Client: My target is a DUF2185 domain-containing protein from Pseudomonadota: MEKWTFPDPPNVAVFLDRGIVTRGDWIAYVSHDDDDGAWQFHTSETGPVDEGDAMIVSLQSVLRRDESLLALADLPEGWHAWRTSKSSPWQRAKSRPASSNDNE

My starting minibinder is: GLTKRELIELIRRMLKELFAKKGFNFLDALTDIIDAFQKAGEKDFYLEFNPSPENIRSFVDLYEAVLAQ

Predicted structure:
Amino acid sequence: MEKWTFPDPPNVAVFLDRGIVTRGDWIAYVSHDDDDGAWQFHTSETGPVDEGDAMIVSLQSVLRRDESLLALADLPEGWHAWRTSKSSPWQRAKSRPASSNDNE
Amino acid sequence: GLTKRELIELIRRMLKELFAKKGFNFLDALTDIIDAFQKAGEKDFYLEFNPSPENIRSFVDLYEAVLAQ
């Protein structure tokens, strides 16, 4: 029996690139944002956006598509994670501080 | 040209502002919308959006409809 290991409920709204849903693109970058607690999931694609290129889905639905995300269940707010291929392990770090105190 | 990350950040900011004007937390409200659709039997529910103010405002309208249930 699989347990739900994220601190967020399975139905929490999360943001993701459309291609993950419509094309099955693999997830290369994850952000757990510190200002509102939102999760974002992105492909490795960095090109310009098309209209309708973002979606909101449940966290549970993203995990059904890519179980490697279970390794990120303990990713704290203010952190992000990335990998260089679908089969590579996740690397993680604290997100770059917006202020760094140098600019304020 | 916006990148995909910049697009989502713009949309989050717009949603946060519009929901906050109504006294709602935007992430909680979006989660409640998803929950309502799941309870109605929609297993693979998703919301598509673009950065138009009309599209973004429609999520607030949808949530108000959910609350009216």
């Amino acid at each position: 029996m699989e347990k739900w290991t994220f601190p967020d409920p399975p139905n929490v709204a999360v943001f993701l690139d459309r291609g993950i849903v419509t094309r099955g693109d693999w997830i290369a970058y994850v952000s757990h944002d510190d200002d509102d607690g939102a999760w974002q999931f992105h492909t490795s694609e960095t090109g310009p956006v098309d209209e309708g290129d973002a979606m909101i889905v449940s966290l549970q639905s993203v995990l059904r598509r890519d179980e490697s995300l279970l390794a990120l269940a303990d990713l704290p707010e203010g952190w992000h994670a990335w990998r260089t291929s679908k089969s590579s392990p996740w690397q993680r770090a604290k997100s770059r501080p917006a202020s760094s105190n140098d600019n304020e | 040209g916006l990148t995909k990350r910049e697009l989502i950040e713009l949309i989050r900011r717009m949603l946060k502002e519009l929901f906050a004007k109504k006294g709602f937390n935007f992430l909680d409200a979006l989660t409640d919308i998803i929950d309502a659709f799941q309870k109605a039997g929609e297993k693979d529910f998703y919301l598509e959006f673009n950065p138009s103010p009309e599209n973004i405002r429609s999520f607030v309208d949808l949530y108000e409809a959910v609350l009216a249930q």

Consultant: All the structures and binding outcomes here are computed predictions, not measurements.

Client: How would L7Y+I8N change the binder's engagement with the target?

Consultant: Predicted engagement stays about the same. Both edits sit in the binder's first helix. Tyr7 rests against target Val49 as Leu7 does. Ile8 reaches target Phe15, Gln40, His42 and Ala54, whereas the polar Asn8 keeps only His42. The contacts don't explain why that loss costs so little. The starting design remains the parent sequence, the best so far and the base for further edits.

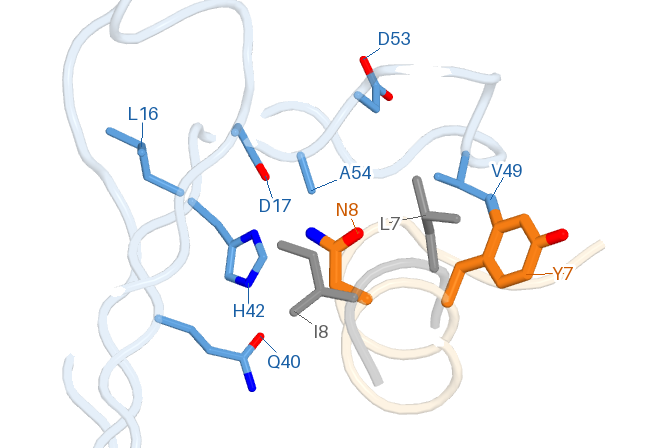
Binder edits L7Y+I8N, with old side chains gray, new ones orange and target residues blue, including Gln40, His42, Val49 and Ala54. Each close-up shows one of several predicted models, with close polar atoms joined by dashes; the description keeps to bonds found in a majority of the models.

Client: Is the F26E+E48V variant worth pursuing for binding?

Consultant: No, it is predicted to bind far worse. In the parent sequence, Phe26 of the second helix lies against target Phe15 and Asp36, and loop residue Glu48 forms a salt bridge with target Arg18. The variant cannot be placed reliably, so its contacts are unknown. Putting a carboxylate beside Asp36 could hurt, as could losing the bridge.

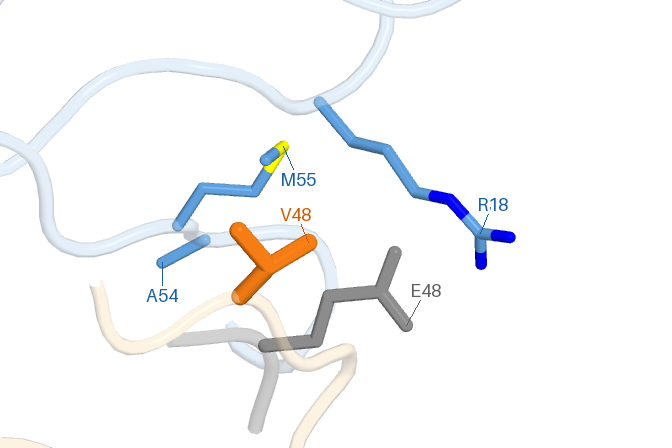
Binder edit E48V, with target Arg18, Ala54 and Met55.

Client: Does R5Y weaken the interaction between the binder and the target?

Consultant: No, the modelled interaction is essentially unaffected. Arg5, in the first helix, leans on target Tyr29 and His42. Tyr5 meets target Gln40 instead, and binder Leu15 loses touch with target Phe15. Arg5 has no salt bridge to give up, which may be why its charge seems dispensable.

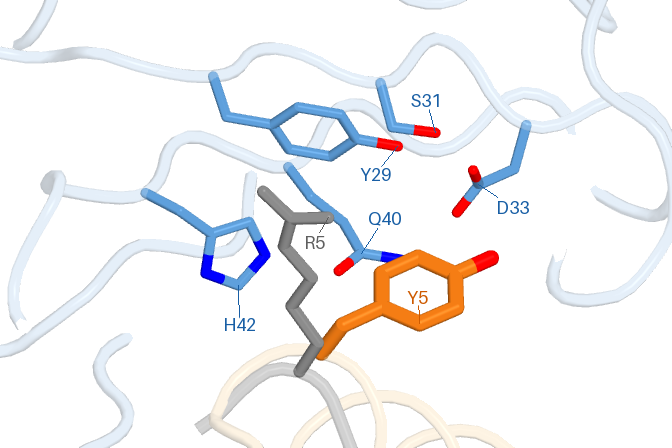
Binder edit R5Y, with target Tyr29, Gln40 and His42 among its neighbors.

Client: Would R5W likely compromise the binder's hold on the target?

Consultant: Unlikely; the predicted hold stays about the same. Trp5 keeps arginine's contacts with target Tyr29 and His42, so a broad ring apparently substitutes for the long charged side chain without adding anything. The parent sequence keeps Arg5.

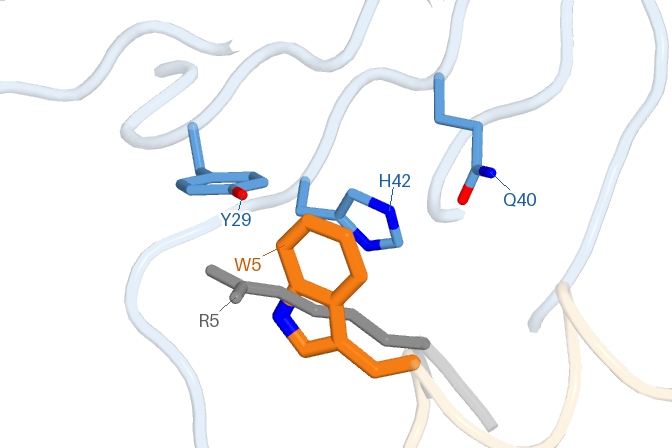
Binder edit R5W, with target Tyr29, Gln40 and His42.

Client: Is the F49V variant worth synthesizing if my goal is tighter binding?

Consultant: Yes, likely worth it: predicted binding is far better. In the binder's loop, Phe49 touches target Phe15, Ala54 and Ile56 and makes a backbone hydrogen bond with Ala54. Val49 keeps that bond and trades Phe15 for target Met55, while binder Phe59 gains contact with Ile56. My inference is that an aliphatic side chain fits against this target strand better than a bulky ring. F49V joins the parent sequence.

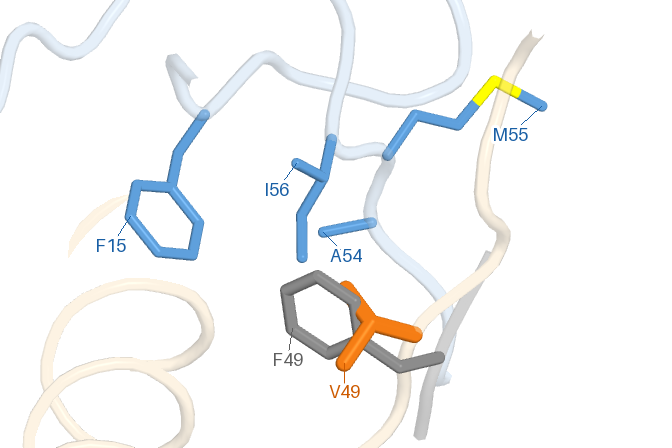
Binder edit F49V, with target Phe15, Ala54, Met55 and Ile56.

Client: Suppose someone swaps in L2V. Would that be an upgrade for binding?

Consultant: No, the prediction is more of a wash. Leucine and valine at this position, just before the first helix, both form a backbone hydrogen bond with the target's Val49. That bond needs no particular side chain, which probably explains the tolerance. Leu2 stays.

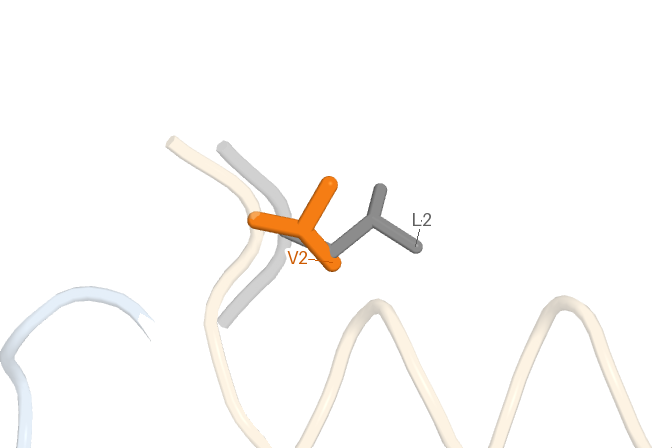
Binder edit L2V, with no target residue near enough to be drawn.

Client: How would F26Y+F45V change engagement with the target?

Consultant: It strengthens predicted engagement. Binder Tyr26 preserves the ring's contacts with target Phe15 and Asp36 and adds a hydrogen bond to Asp36, a natural partner for a hydroxyl. In the loop, Phe45 only grazes target Val57, and Val45 just brushes Ile56, Val57 and Ser58. The new bond is a plausible cause, but neither edit is tested alone. Both enter the parent sequence.

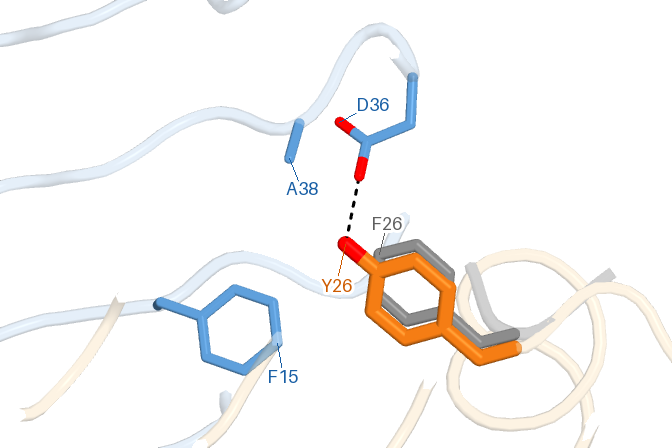
Binder edit F26Y, with target Phe15, Asp36 and Ala38.

Client: Is the T31W variant worth pursuing?

Consultant: No, its computed binding is far worse. Thr31, in the second helix, sits against target Asn11 and Val12 and hydrogen-bonds to the backbone of Ala13. Trp31 still touches the first two but loses the bond. The site seems to suit a small hydroxyl-bearing residue that can approach the target backbone, so Thr31 stays.

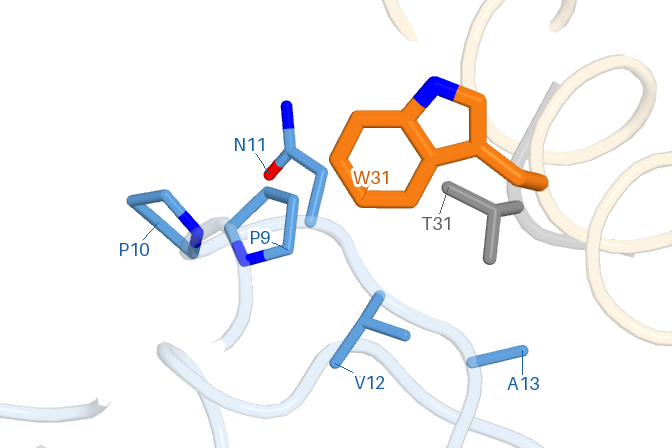
Binder edit T31W, with target Pro9, Pro10, Asn11, Val12 and Ala13.

Client: Does L2V+V45R weaken the interaction?

Consultant: Yes, it weakens the predicted interaction, and neither edit is kept. Binder Val2 retains the backbone bond to target Val49, and Arg45, like Val45, only skims target Ile56 and Val57. Nearby, binder Asp44 gains a hydrogen bond to target Ser61, but binder Leu47 stops packing against Ile56. Since L2V alone makes little difference, V45R is the likelier cause, perhaps by unsettling the loop.

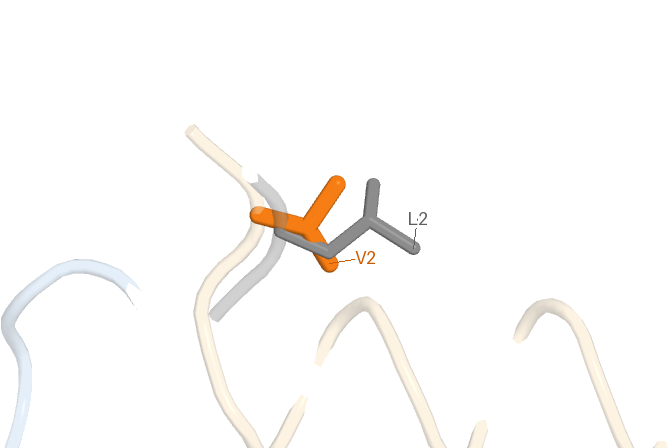
Binder edit L2V, without any target residue in drawing range.

Client: Would V49I likely compromise the hold on the target?

Consultant: Unlikely; the hold is expected to stay the same. Binder Ile49 makes valine's backbone bond to target Ala54 and likewise nestles against Ala54 and Ile56. Both side chains are beta-branched and suit an extended backbone, and the extra carbon appears to add nothing. The parent sequence keeps valine.

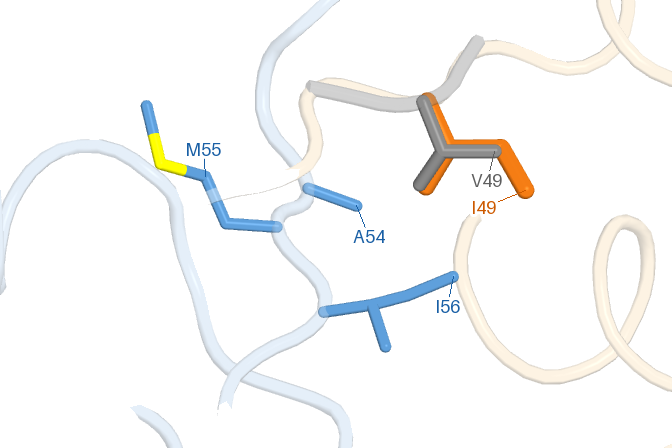
Binder edit V49I, with target Ala54, Met55 and Ile56.

Client: Is K4L+N50T worth synthesizing for tighter binding?

Consultant: Probably not; predicted binding looks unchanged. In the first helix, Lys4 touches target Asp17 and Val49, and Leu4 extends this to His42, Asp53 and Ala54. In the loop, however, Asn50 hydrogen-bonds to target Asp53, while Thr50 hardly reaches Glu51 and Gly52. A gain and a loss may cancel, or both may be minor. Neither edit is carried forward.

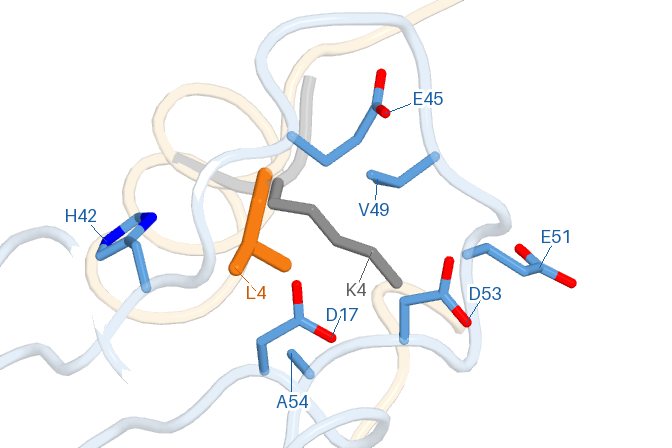
Binder edit K4L, with target residues including Asp17, His42, Val49, Asp53 and Ala54.

Client: Suppose someone swaps in I8L+V49L. Is that an upgrade?

Consultant: No, it is predicted to come out about even. Binder Leu8 keeps only target Phe15 from isoleucine's wider set of Phe15, Leu16, Gln40, His42 and Ala54. Binder Leu49 preserves the backbone bond and the packing on target Ala54 and Ile56, and adds Phe15. Binder Leu27 and Leu30 also reach that ring as Leu15 leaves it, suggesting that aliphatic residues can cover it in several ways. The parent sequence stands.

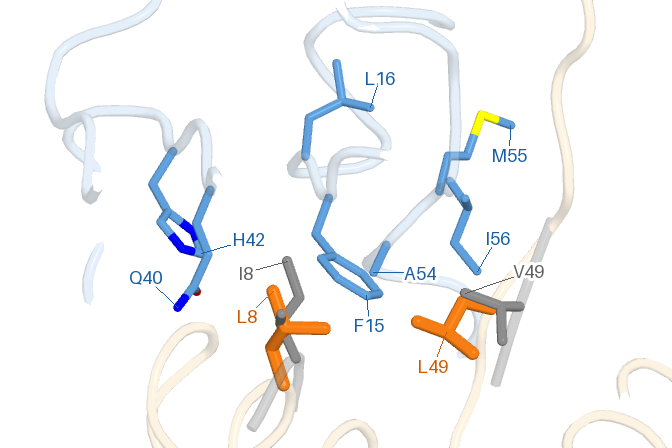
Binder edits I8L+V49L, with target residues including Phe15, Gln40, His42, Ala54 and Ile56.

Client: How would K4M+R12K change the binder's engagement?

Consultant: Modelled engagement is stronger. Met4 keeps lysine's contacts with target Asp17 and Val49 and adds His42 and Asp53. Further along the first helix, Lys12 retains arginine's contact with target Phe15 and its salt bridges to Asp33, Asp35 and Asp36. Flexible methionine may fit its patch better, or lysine may sit more comfortably among the aspartates, but the credit can't be divided. Both edits join the parent sequence.

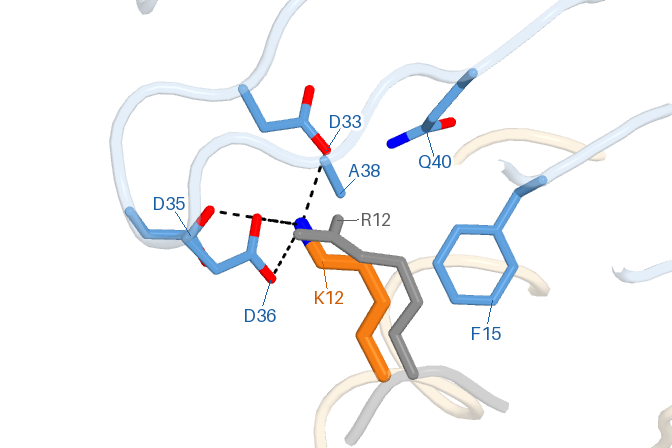
Binder edit R12K, with target residues including Phe15, Asp33, Asp35 and Asp36.

Client: Is Y46E+E48P worth pursuing for binding?

Consultant: Not for binding, which is predicted to be about the same. In the binder's loop, Glu46 lies against target Val21, Met55 and Val57 as Tyr46 does, and replaces a hydrogen bond to target Arg65 with a salt bridge. Pro48 gives up the bridge from Glu48 to target Arg18 and has only glancing contact with Ala54 and Met55. One bridge may offset the other. Neither edit is kept.

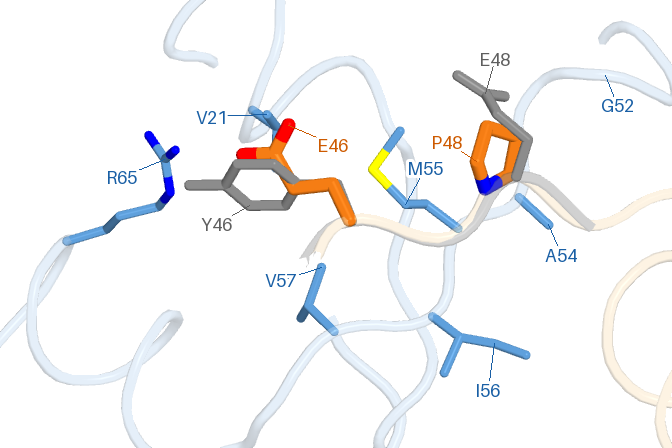
Binder edits Y46E+E48P, with target residues including Val21, Met55, Val57 and Arg65.

Client: Does V45P+E48P weaken the interaction?

Consultant: No, the computed interaction is essentially unaffected, and the parent sequence stays as it is. Binder Pro45, like valine, scarcely meets target Ile56 and Val57. Pro48 rests on target Met55, and the Arg18 salt bridge goes with no new bridge in its place. That bridge therefore looks dispensable, which casts suspicion on F26E in the F26E+E48V variant without proving the case.

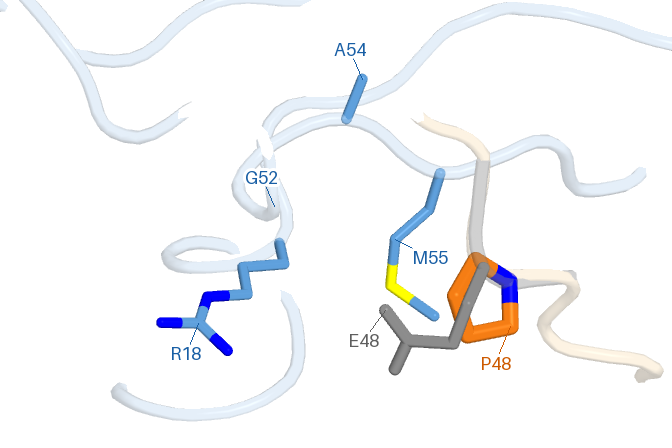
Binder edit E48P, with target Arg18, Gly52, Ala54 and Met55.

Client: Would E9I likely compromise the hold?

Consultant: Unlikely; the modelled hold hardly changes. Glu9, in the first helix, sits near the like charges of target Asp33 and Asp35, while Ile9 makes no consistent target contact. Removing a repulsion might seem helpful, but this one is perhaps weak or screened by water. Glu9 stays.

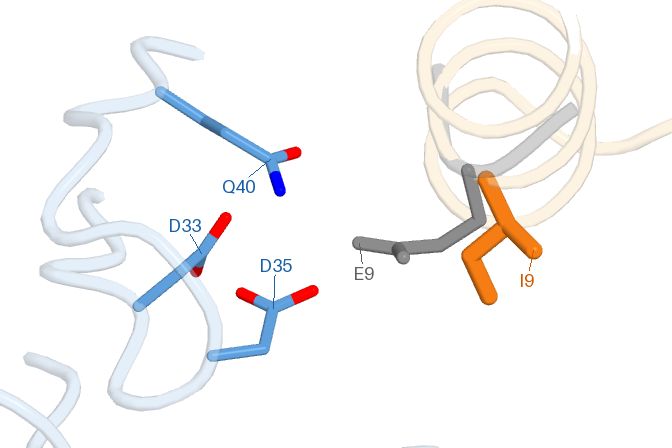
Binder edit E9I, with target Asp33, Asp35 and Gln40.

Client: Is K12V+L27I worth synthesizing if I want tighter binding?

Consultant: No, it is predicted to bind far worse, and its position on the target is uncertain. In the parent sequence, Lys12 touches target Phe15 and bridges to Asp33, Asp35 and Asp36, while Leu27 of the second helix covers target Ala13 and Ala38. Short, uncharged valine cannot form those bridges, a likely cause, though beta-branched Ile27 could also disturb the fit.

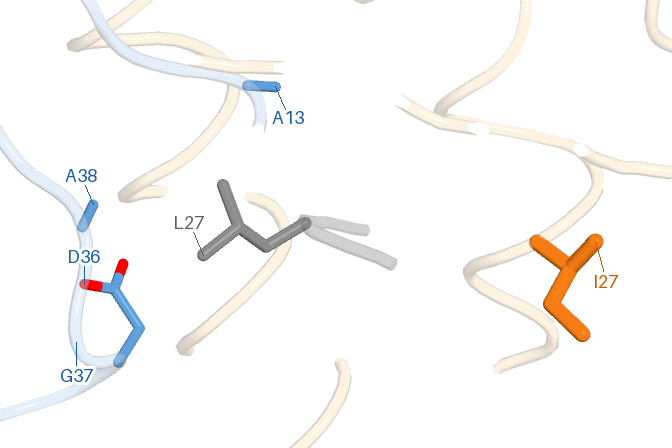
Binder edit L27I, with the variant laid onto the parent sequence's pose beside target Ala13, Asp36, Gly37 and Ala38.

Client: Which design comes out best overall?

Consultant: The one carrying K4M+R12K+F26Y+F45V+F49V. It is predicted to bind far better than the start, with a confidently modelled interface. Its sequence is: GLTMRELIELIKRMLKELFAKKGFNYLDALTDIIDAFQKAGEKDVYLEVNPSPENIRSFVDLYEAVLAQ

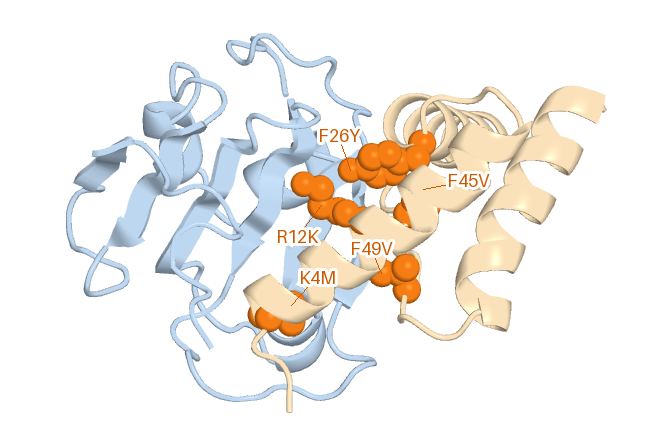
The whole final complex, with the target pale blue, the binder pale orange and side chains that differ from the start as orange spheres.

Client: What does this target want from a binder?

Consultant: The predictions favor nonpolar cover for target Phe15 and Ile56, supplied here by binder residues including Ile8, Leu15, Tyr26, Leu30 and Leu47. They also favor a loop that pairs with the target strand, with backbone bonds from binder positions 47 and 49 to target Ile56 and Ala54. Valine in place of phenylalanine at 49 is the clearest single gain, and isoleucine does about as well.

Around that core, the favored binder has a positive residue at 12 facing the target's aspartates and a small hydrogen-bonding residue, threonine, at 31. Tyrosine at 26 and methionine at 4 belong too, though each gain comes with a second edit, V45 accompanying the former and Lys12 the latter. Binder positions 2, 5, 7, 8, 9, 46, 48 and 50 tolerate at least some change.

The predictions argue against phenylalanine at 49 and tryptophan at 31 and, less certainly because the edits are paired, against glutamate at 26, arginine at 45 and losing the charge at 12.